Biochemist: The target is a bacterial winged helix-turn-helix transcriptional regulator: MQLNLNPCPVGVTLALISDKWKIYIIHELQGGPRRPGEMRRLLKGISQKVLTENLRSMEKDGLLIRAVCGEVPPRVEYSLTELGGSLSPGLEAMFDWGSEYLQR

The starting binder is a nanobody: EVQLVESGGGLVQAGGSLRLSCVASGIEVSYRRLAWYRQPPGNERDWVATISLYGTKYADSVKGRFTVSRDNAKNTLYLQMNSLEPEDTATYYCWDPFLEIWGQGTLVTVSS

A model of the two together, with the target as the first chain:
């Protein structure tokens, strides 16, 4: 992925959350770390492939952190970084606007 | 499996109060954006209130009379309804917009 040094900041944000699953993943992680299996169960309709691709993309973008617990076999969990969590107020504003739009 | 189950509806006289409960299972309510909607007889579902990490919002028709809150220990969302009017008669639903899950609803009837 190549970032434009002069992009509109709104455009940068949209690129980071352009898939509805990314918004849903952020929302589900607000309560703390989750395993990929738990997220797949919560995000009904998502395939394992699509979930994995989104988690990997979001980790690469710095929105999530992947942690490996010291169990045997190792247990993987994802959580929001401070950066990822800071998107939540913006998502709430977008939700509010969309909700009003749907009521027209 | 995620479920939202409403309860606490019933018959109440105008001016009275009720508290509705929405018990969640399979998710924690503590951080989630959740909403109350109501469907008056023969009408569409209308938004009533929303709670999120950033506060609460209310439809104009219920402001000052209804309060949404949550009890994290019981994993329950509440709707406290005061000063009820016959126009508040409806089936009340809680809703998770991100999971796109509705509860089955609880009927509130307000009589004069």
């Amino acid at each position: 992925m190549q970032l434009n040094l002069n992009p509109c900041p709104v455009g940068v944000t949209l690129a980071l959350i352009s898939d509805k699953w990314k918004i849903y993943i952020i929302h589900e992680l607000q309560g703390g770390p989750r395993r990929p299996g738990e997220m797949r169960r919560l995000l009904k309709g998502i395939s394992q492939k699509v979930l994995t691709e989104n988690l990997r993309s979001m980790e690469k973008d710095g929105l999530l952190i992947r942690a490996v617990c010291g169990e045997v076999p190792p247990r993987v969990e994802y959580s929001l970084t401070e950066l990822g969590g800071s998107l939540s107020p913006g998502l709430e504003a977008m939700f509010d606007w969309g909700s009003e739009y749907l009521q027209r | 499996e995620v479920q939202l189950v409403e309860s606490g509806g019933g018959l109440v006289q105008a001016g009275g109060s009720l508290r509705l409960s929405c018990v969640a299972s399979g998710i924690e309510v503590s951080y989630r954006r959740l909403a109350w909607y109501r469907q008056p007889p023969g009408n569409e579902r209308d938004w009533v209130a929303t709670i999120s990490l950033y506060g609460t919002k209310y439809a104009d028709s219920v402001k000052g009379r209804f309060t949404v809150s949550r009890d994290n220990a019981k994993n329950t969302l509440y709707l406290q309804m005061n000063s009820l009017e016959p126009e508040d008669t409806a089936t009340y639903y809680c809703w998770d917009p991100f999971l796109e899950i509705w509860g089955q609803g609880t009927l509130v009837t307000v009589s004069s």

Where does it sit?

Structural biologist: Mostly on target helices, covering Tyr24, His27 and Phe95 and the acidic Glu28, Glu92 and Asp96, with loop residue Arg34 alongside. Numbering is sequential along each chain, without an antibody scheme. However plausible, these structures and binding effects are predictions, not measurements.

Biochemist: What does Y54V/L99K do?

Structural biologist: Binder Tyr54 in CDR2 rests on target Ser88, Pro89 and Glu92; Leu99 in CDR3 grazes target Glu28 and Leu42. The pair ranks far worse than the start. No reliable pose emerges to explain why.

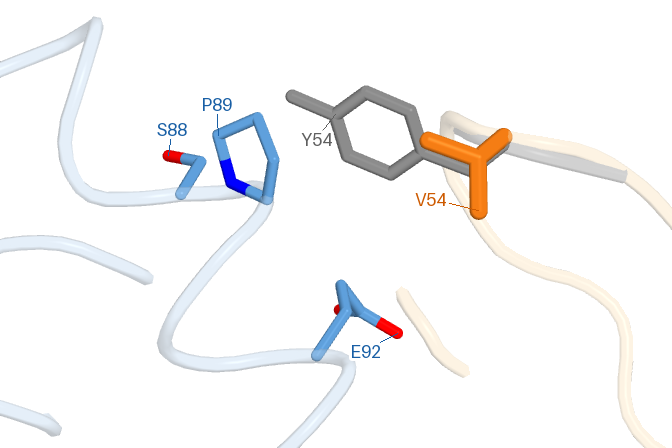
Y54V overlaid on the earlier pose near Ser88, Pro89 and Glu92, with the old side chain gray, the new orange and target residues blue. In every panel, a dashed line is a polar contact in that particular model; some don't hold up in repeat predictions, and the text doesn't count them.

Biochemist: And Y31K?

Structural biologist: Tyr31 in CDR1 touches target Gln30 and Gly31 and hydrogen-bonds to Arg34. Predicted binding is reduced, and the placement is uncertain. Lysine may bring unwelcome positive charge near that arginine.

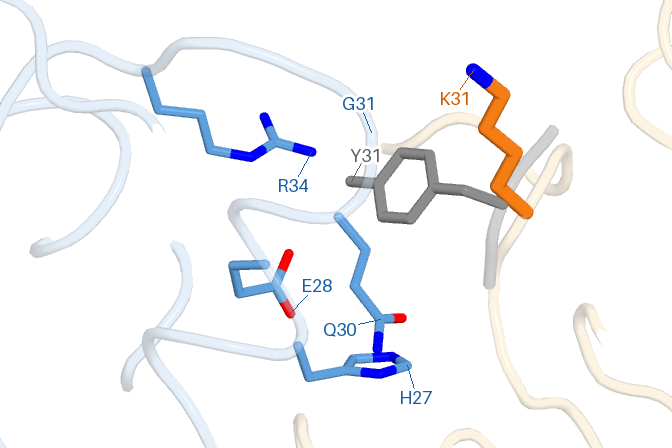
Y31K near target Gln30, Gly31 and Arg34.

Biochemist: What about R32K/S52T?

Structural biologist: Arg32 in CDR1 contacts target His27 and salt-bridges to target Glu28, but lies near the like-charged Arg34. Ser52 in CDR2 hydrogen-bonds to target Glu92. This trial ranks better and becomes the running best. Lys32 keeps the bridge and hydrogen-bonds to His27, while Thr52 packs against Glu92. Binder Tyr31 and Tyr54 also gain contacts. Eased repulsion may contribute, though neither mutation is isolated here.

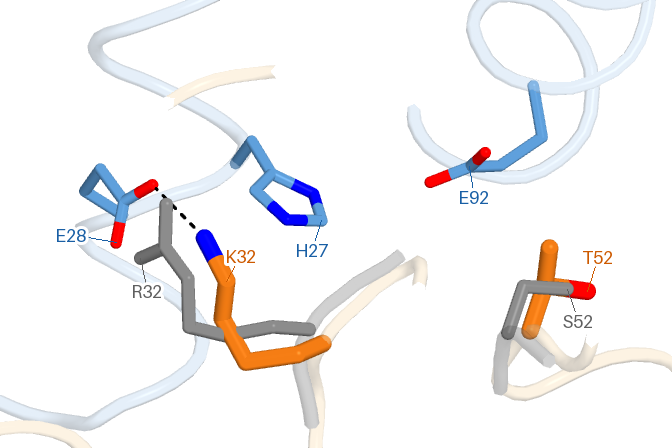
R32K/S52T with target His27, Glu28 and Glu92.

Biochemist: How does Y31H/Y54F fare?

Structural biologist: Binder Tyr31 now lies against target His27, Glu28, Gln30 and Gly31, hydrogen-bonding to Glu28 and Arg34; binder Tyr54 hydrogen-bonds to target Ser88. Predicted binding is sharply reduced, with no dependable pose. Both hydroxyls disappear, so this trial cannot assign blame.

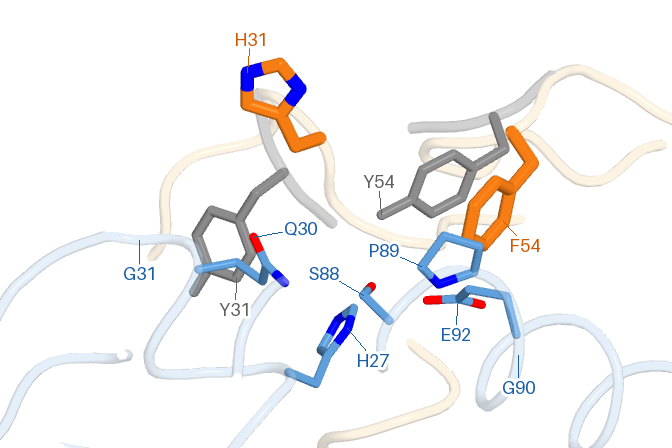
Y31H/Y54F overlaid on the earlier pose near target His27, Gln30, Ser88 and Glu92.

Biochemist: And P97L/F98I in CDR3?

Structural biologist: Both original residues touch target Phe95, and binder Phe98 also meets target Tyr24 and His27. The variant ranks far worse and cannot be placed reliably. Branched aliphatic side chains may fit this aromatic patch poorly.

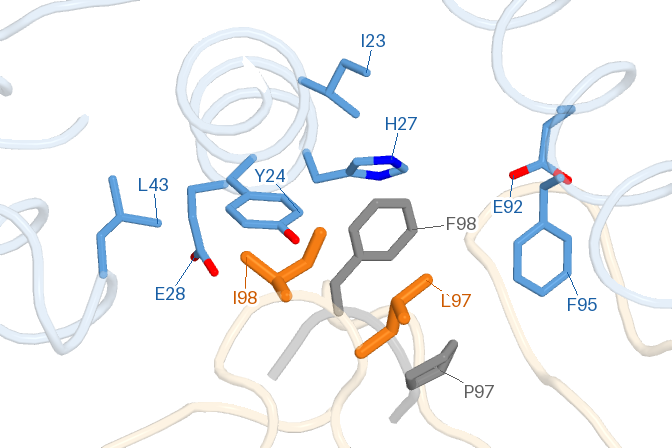
P97L/F98I near target Tyr24, His27 and Phe95.

Biochemist: What happens with Y31V/Y54F?

Structural biologist: The same binder tyrosines change, one bonded to target Glu28 and Arg34, the other to Ser88. Again the design ranks far worse, its pose unresolved. Valine probably cannot match Tyr31's reach, though Y54F confounds the comparison.

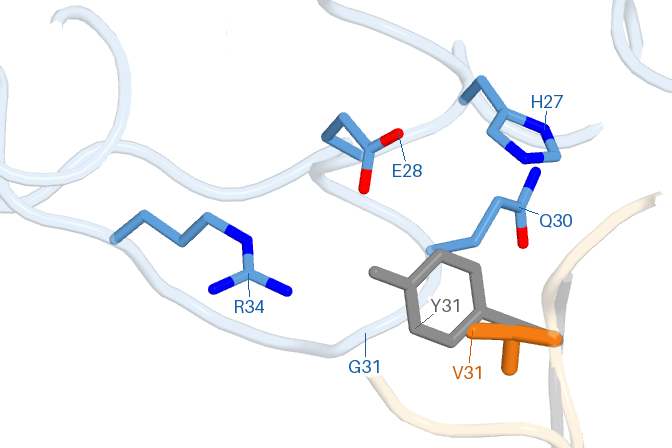
Y31V overlaid on the earlier pose near target Glu28 and Arg34.

Biochemist: And R33F?

Structural biologist: Arg33 in CDR1 forms salt bridges with target Glu92 and Asp96 and leans on Phe95. Predicted binding is improved, and the mutation is kept. Phe33 nestles against target His27, Leu91, Glu92 and Phe95. Binder Trp47 and Thr50 gain contact with target Gln103 and Phe95, respectively, and binder Thr52 hydrogen-bonds to Glu92. Burying a ring here apparently outweighs the salt bridges, perhaps because charges are costly to strip of water.

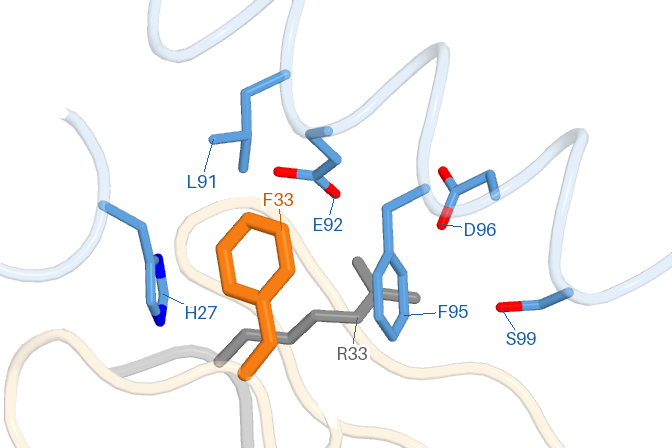
R33F among target His27, Leu91, Glu92 and Phe95.

Biochemist: What about Y31H/F33R?

Structural biologist: This replaces that ring on target Phe95 and the tyrosine linking target Glu28 and Arg34. It ranks far worse than the new running best. No convincing pose appears; plausibly both CDR1 footholds weaken.

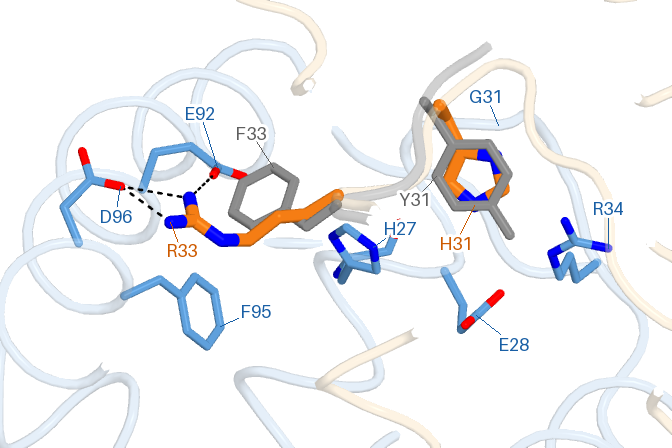
Y31H/F33R near target Glu28, Arg34, Glu92 and Phe95.

Biochemist: And Y54F/G55K?

Structural biologist: Binder Tyr54 covers target Ser88, Pro89 and Glu92, while its neighbor Gly55 has no lasting contact. The pair ranks better and carries forward. Phe54 keeps the packing, both residues make backbone hydrogen bonds to Glu92, and Lys55 salt-bridges to target Asp96. Binder Ile27 also reaches target Leu42. The added charge probably suits this acidic helix, although the credit cannot be divided. With Y54F tolerated here, the earlier paired tyrosine losses point toward Tyr31.

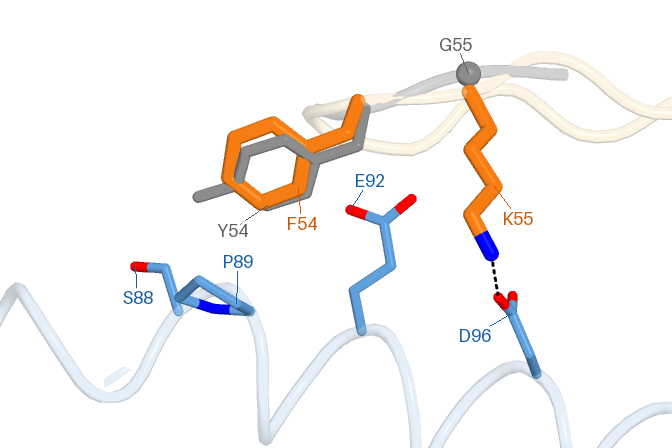
Y54F/G55K with target Ser88, Pro89, Glu92 and Asp96.

Biochemist: How about L53Q/F98W?

Structural biologist: Binder Leu53 only brushes target Gln30, Ser88 and Glu92; binder Phe98 sits on target Tyr24, His27 and Phe95. Predicted binding is essentially unchanged, so neither is kept. Gln53 hydrogen-bonds to Ser88 and, through backbone, Glu92; Trp98 bonds to His27 and reaches target Ile23. Packing lost at binder Ile27, Phe33 and Phe54 may offset this.

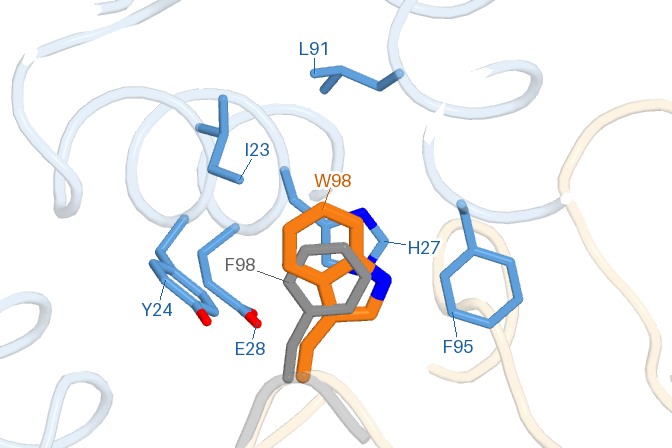
F98W with target Ile23, Tyr24, His27 and Phe95.

Biochemist: And Y31S/K57N?

Structural biologist: Binder Tyr31 holds its network around target Glu28 and Arg34, and Lys57 in CDR2 pairs with target Glu100. Predicted binding is greatly reduced. Ser31 contacts only target Gln30, and Asn57 merely skims target Asp96. Losing the network and losing the salt bridge could both matter.

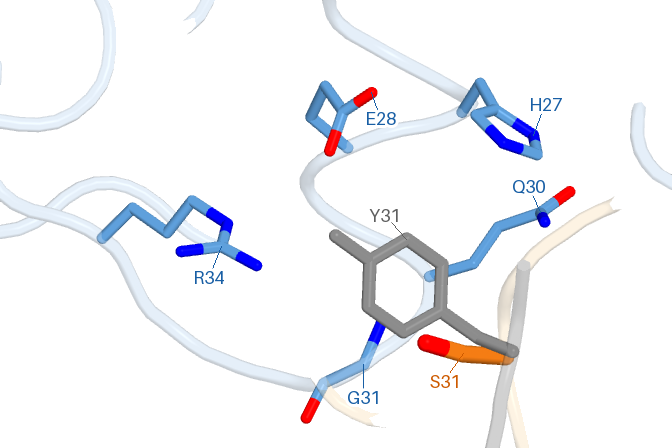
Y31S near target Glu28, Gln30 and Arg34.

Biochemist: What does L53Q/I101G do?

Structural biologist: Both binder residues are peripheral, Leu53 near target Glu92 and Ile101 in CDR3 just reaching target Lys44. The result ranks worse. Gln53 makes a backbone hydrogen bond to Glu92, but binder Lys55 loses its own, Gly101 has no stable contact, and binder Phe98 leaves target Phe95. Glycine may loosen CDR3.

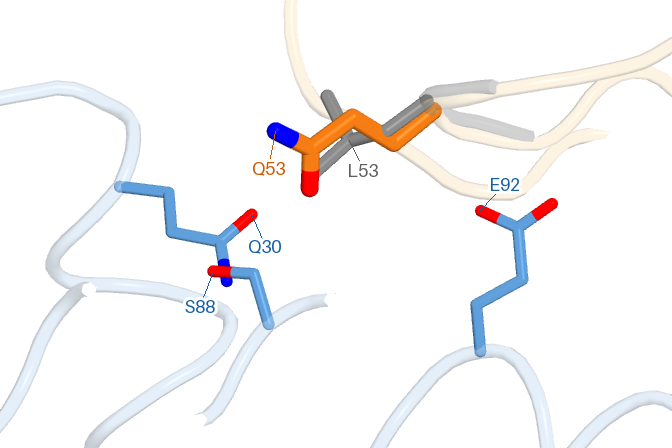
L53Q with target Gln30, Ser88 and Glu92.

Biochemist: And Y31H/F33R, now with Phe54 and Lys55 in the binder?

Structural biologist: Binder Tyr31 still bonds to target Glu28 and Arg34, and Phe33 still meets target Leu91 and Phe95. Once more the pair ranks far worse, without a credible pose. The altered CDR2 apparently cannot compensate.

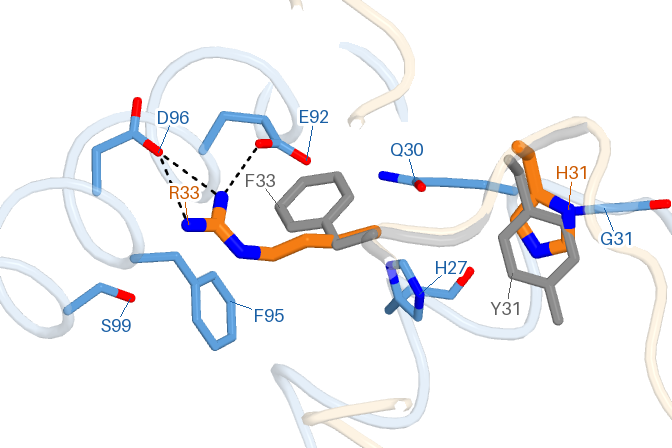
Y31H/F33R near target His27, Gln30, Glu92 and Phe95.

Biochemist: What about F33A/F54W?

Structural biologist: Binder Phe33 occupies the patch around target Phe95, and binder Phe54 covers target Ser88, Pro89 and Glu92. Predicted binding is much reduced, with no trustworthy placement. Alanine may leave a hollow, or tryptophan may crowd the helix.

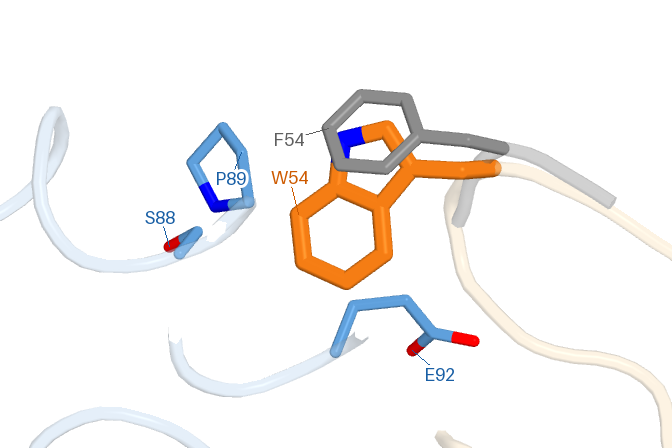
F54W near target Ser88, Pro89 and Glu92.

Biochemist: And F33N alone?

Structural biologist: The binder's ring touches target His27, Leu91, Glu92 and Phe95. Replacing it ranks far worse. Asn33 retains only His27 and Phe95. The CDR2 backbone bonds to Glu92 vanish, as does the salt bridge from binder Glu28 to target Arg34. A large side chain here seems to steady the wider interface.

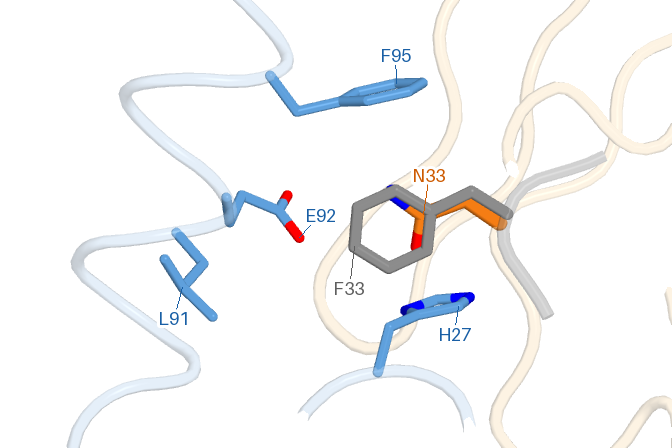
F33N among target His27, Leu91, Glu92 and Phe95.

Biochemist: How does I27L/K32H fare?

Structural biologist: Binder Ile27 contacts target Leu42; binder Lys32 hydrogen-bonds to target His27 and salt-bridges to target Glu28. Predicted binding is reduced. Leu27 loses its hold, His32 offers Glu28 only a hydrogen bond, and binder Lys55 loses its bond to target Glu92. Histidine's largely neutral side chain may be partly responsible.

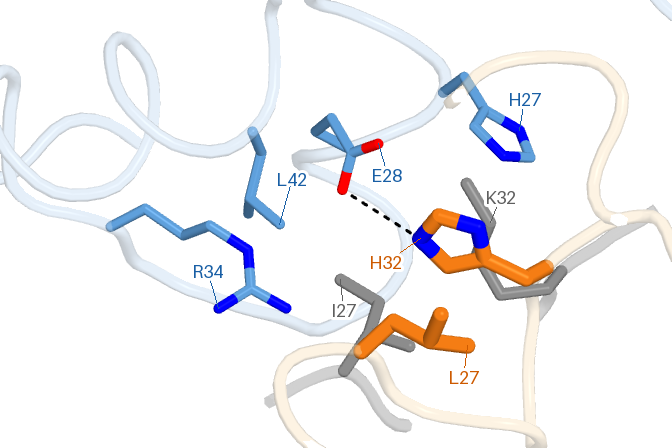
I27L/K32H with target His27, Glu28 and Leu42.

Biochemist: And F98Y?

Structural biologist: Binder Phe98 lies among target Tyr24, His27 and Phe95. Tyrosine ranks far worse. With no reliable pose, the cause is a guess: its hydroxyl may be buried without a partner.

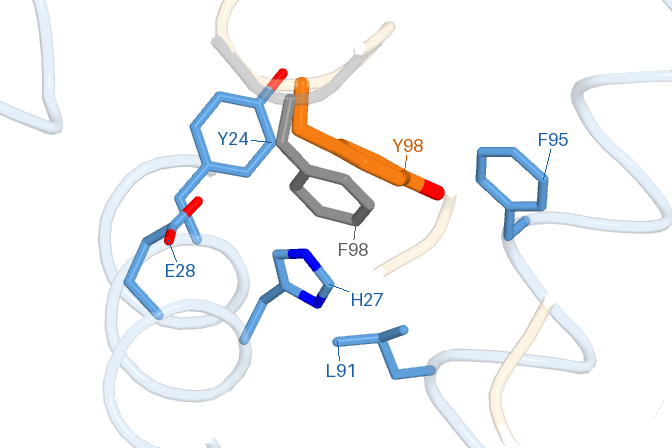
F98Y overlaid on the earlier pose near target Tyr24, His27 and Phe95.

Biochemist: What about F98W alone?

Structural biologist: It replaces the same ring on target Tyr24, His27 and Phe95. Predicted binding is about unchanged, and phenylalanine stays. Trp98 adds target Ile23 and Leu91 and a hydrogen bond to His27, but binder Phe33 loses Leu91 and binder Ile27 loses target Leu42. The gains and losses seem to cancel.

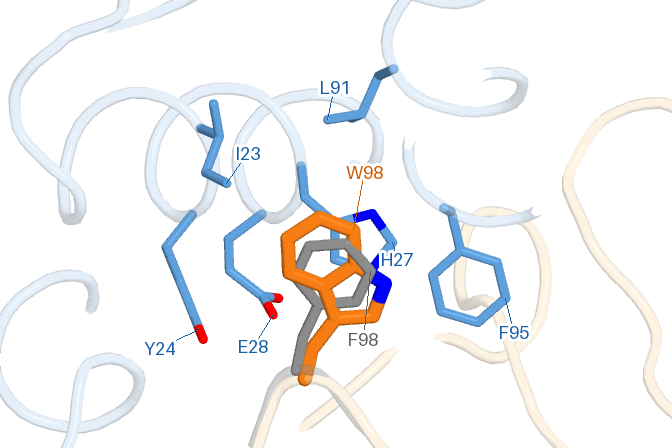
F98W with target Ile23, His27, Leu91 and Phe95.

Biochemist: And K32R?

Structural biologist: Binder Lys32 engages target His27 and Glu28. The reversion ranks about the same and is not adopted. Arg32 keeps only the salt bridge, suggesting that positive charge is what counts, and that R32K need not explain the earlier gain.

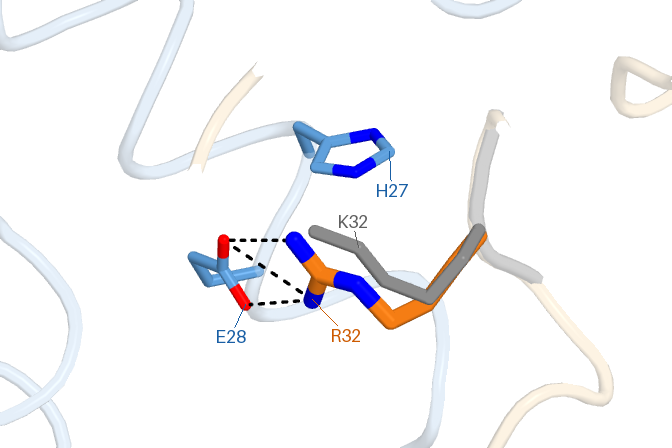
K32R with target His27 and Glu28.

Biochemist: Which design is best overall?

Structural biologist: The one carrying R32K/R33F/S52T/Y54F/G55K. It ranks far better than the start, with moderate confidence in its predicted interface: EVQLVESGGGLVQAGGSLRLSCVASGIEVSYKFLAWYRQPPGNERDWVATITLFKTKYADSVKGRFTVSRDNAKNTLYLQMNSLEPEDTATYYCWDPFLEIWGQGTLVTVSS

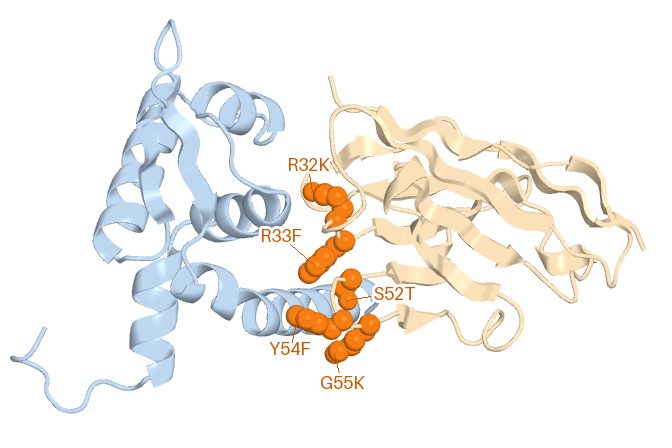
The final complex, target pale blue and binder pale orange, with mutated side chains as orange spheres.

Biochemist: So what does this target want from a binder?

Structural biologist: The predictions favor aromatic packing flanked by complementary charges. Binder Phe33 and Phe98 cover target His27 and Phe95, with tryptophan tolerated at 98. Binder Tyr31 links target Glu28 and Arg34, while binder Thr52 and Phe54 sit against target Glu92. Positive side chains at binder positions 32, 55 and 57 meet target Glu28, Asp96 and Glu100, respectively.

They disfavor replacing binder Tyr31, putting small or polar residues at 33, or tyrosine at 98. Paired mutations also caution against aliphatic replacements at 54, 97 and 98, histidine at 32, and glycine at 101.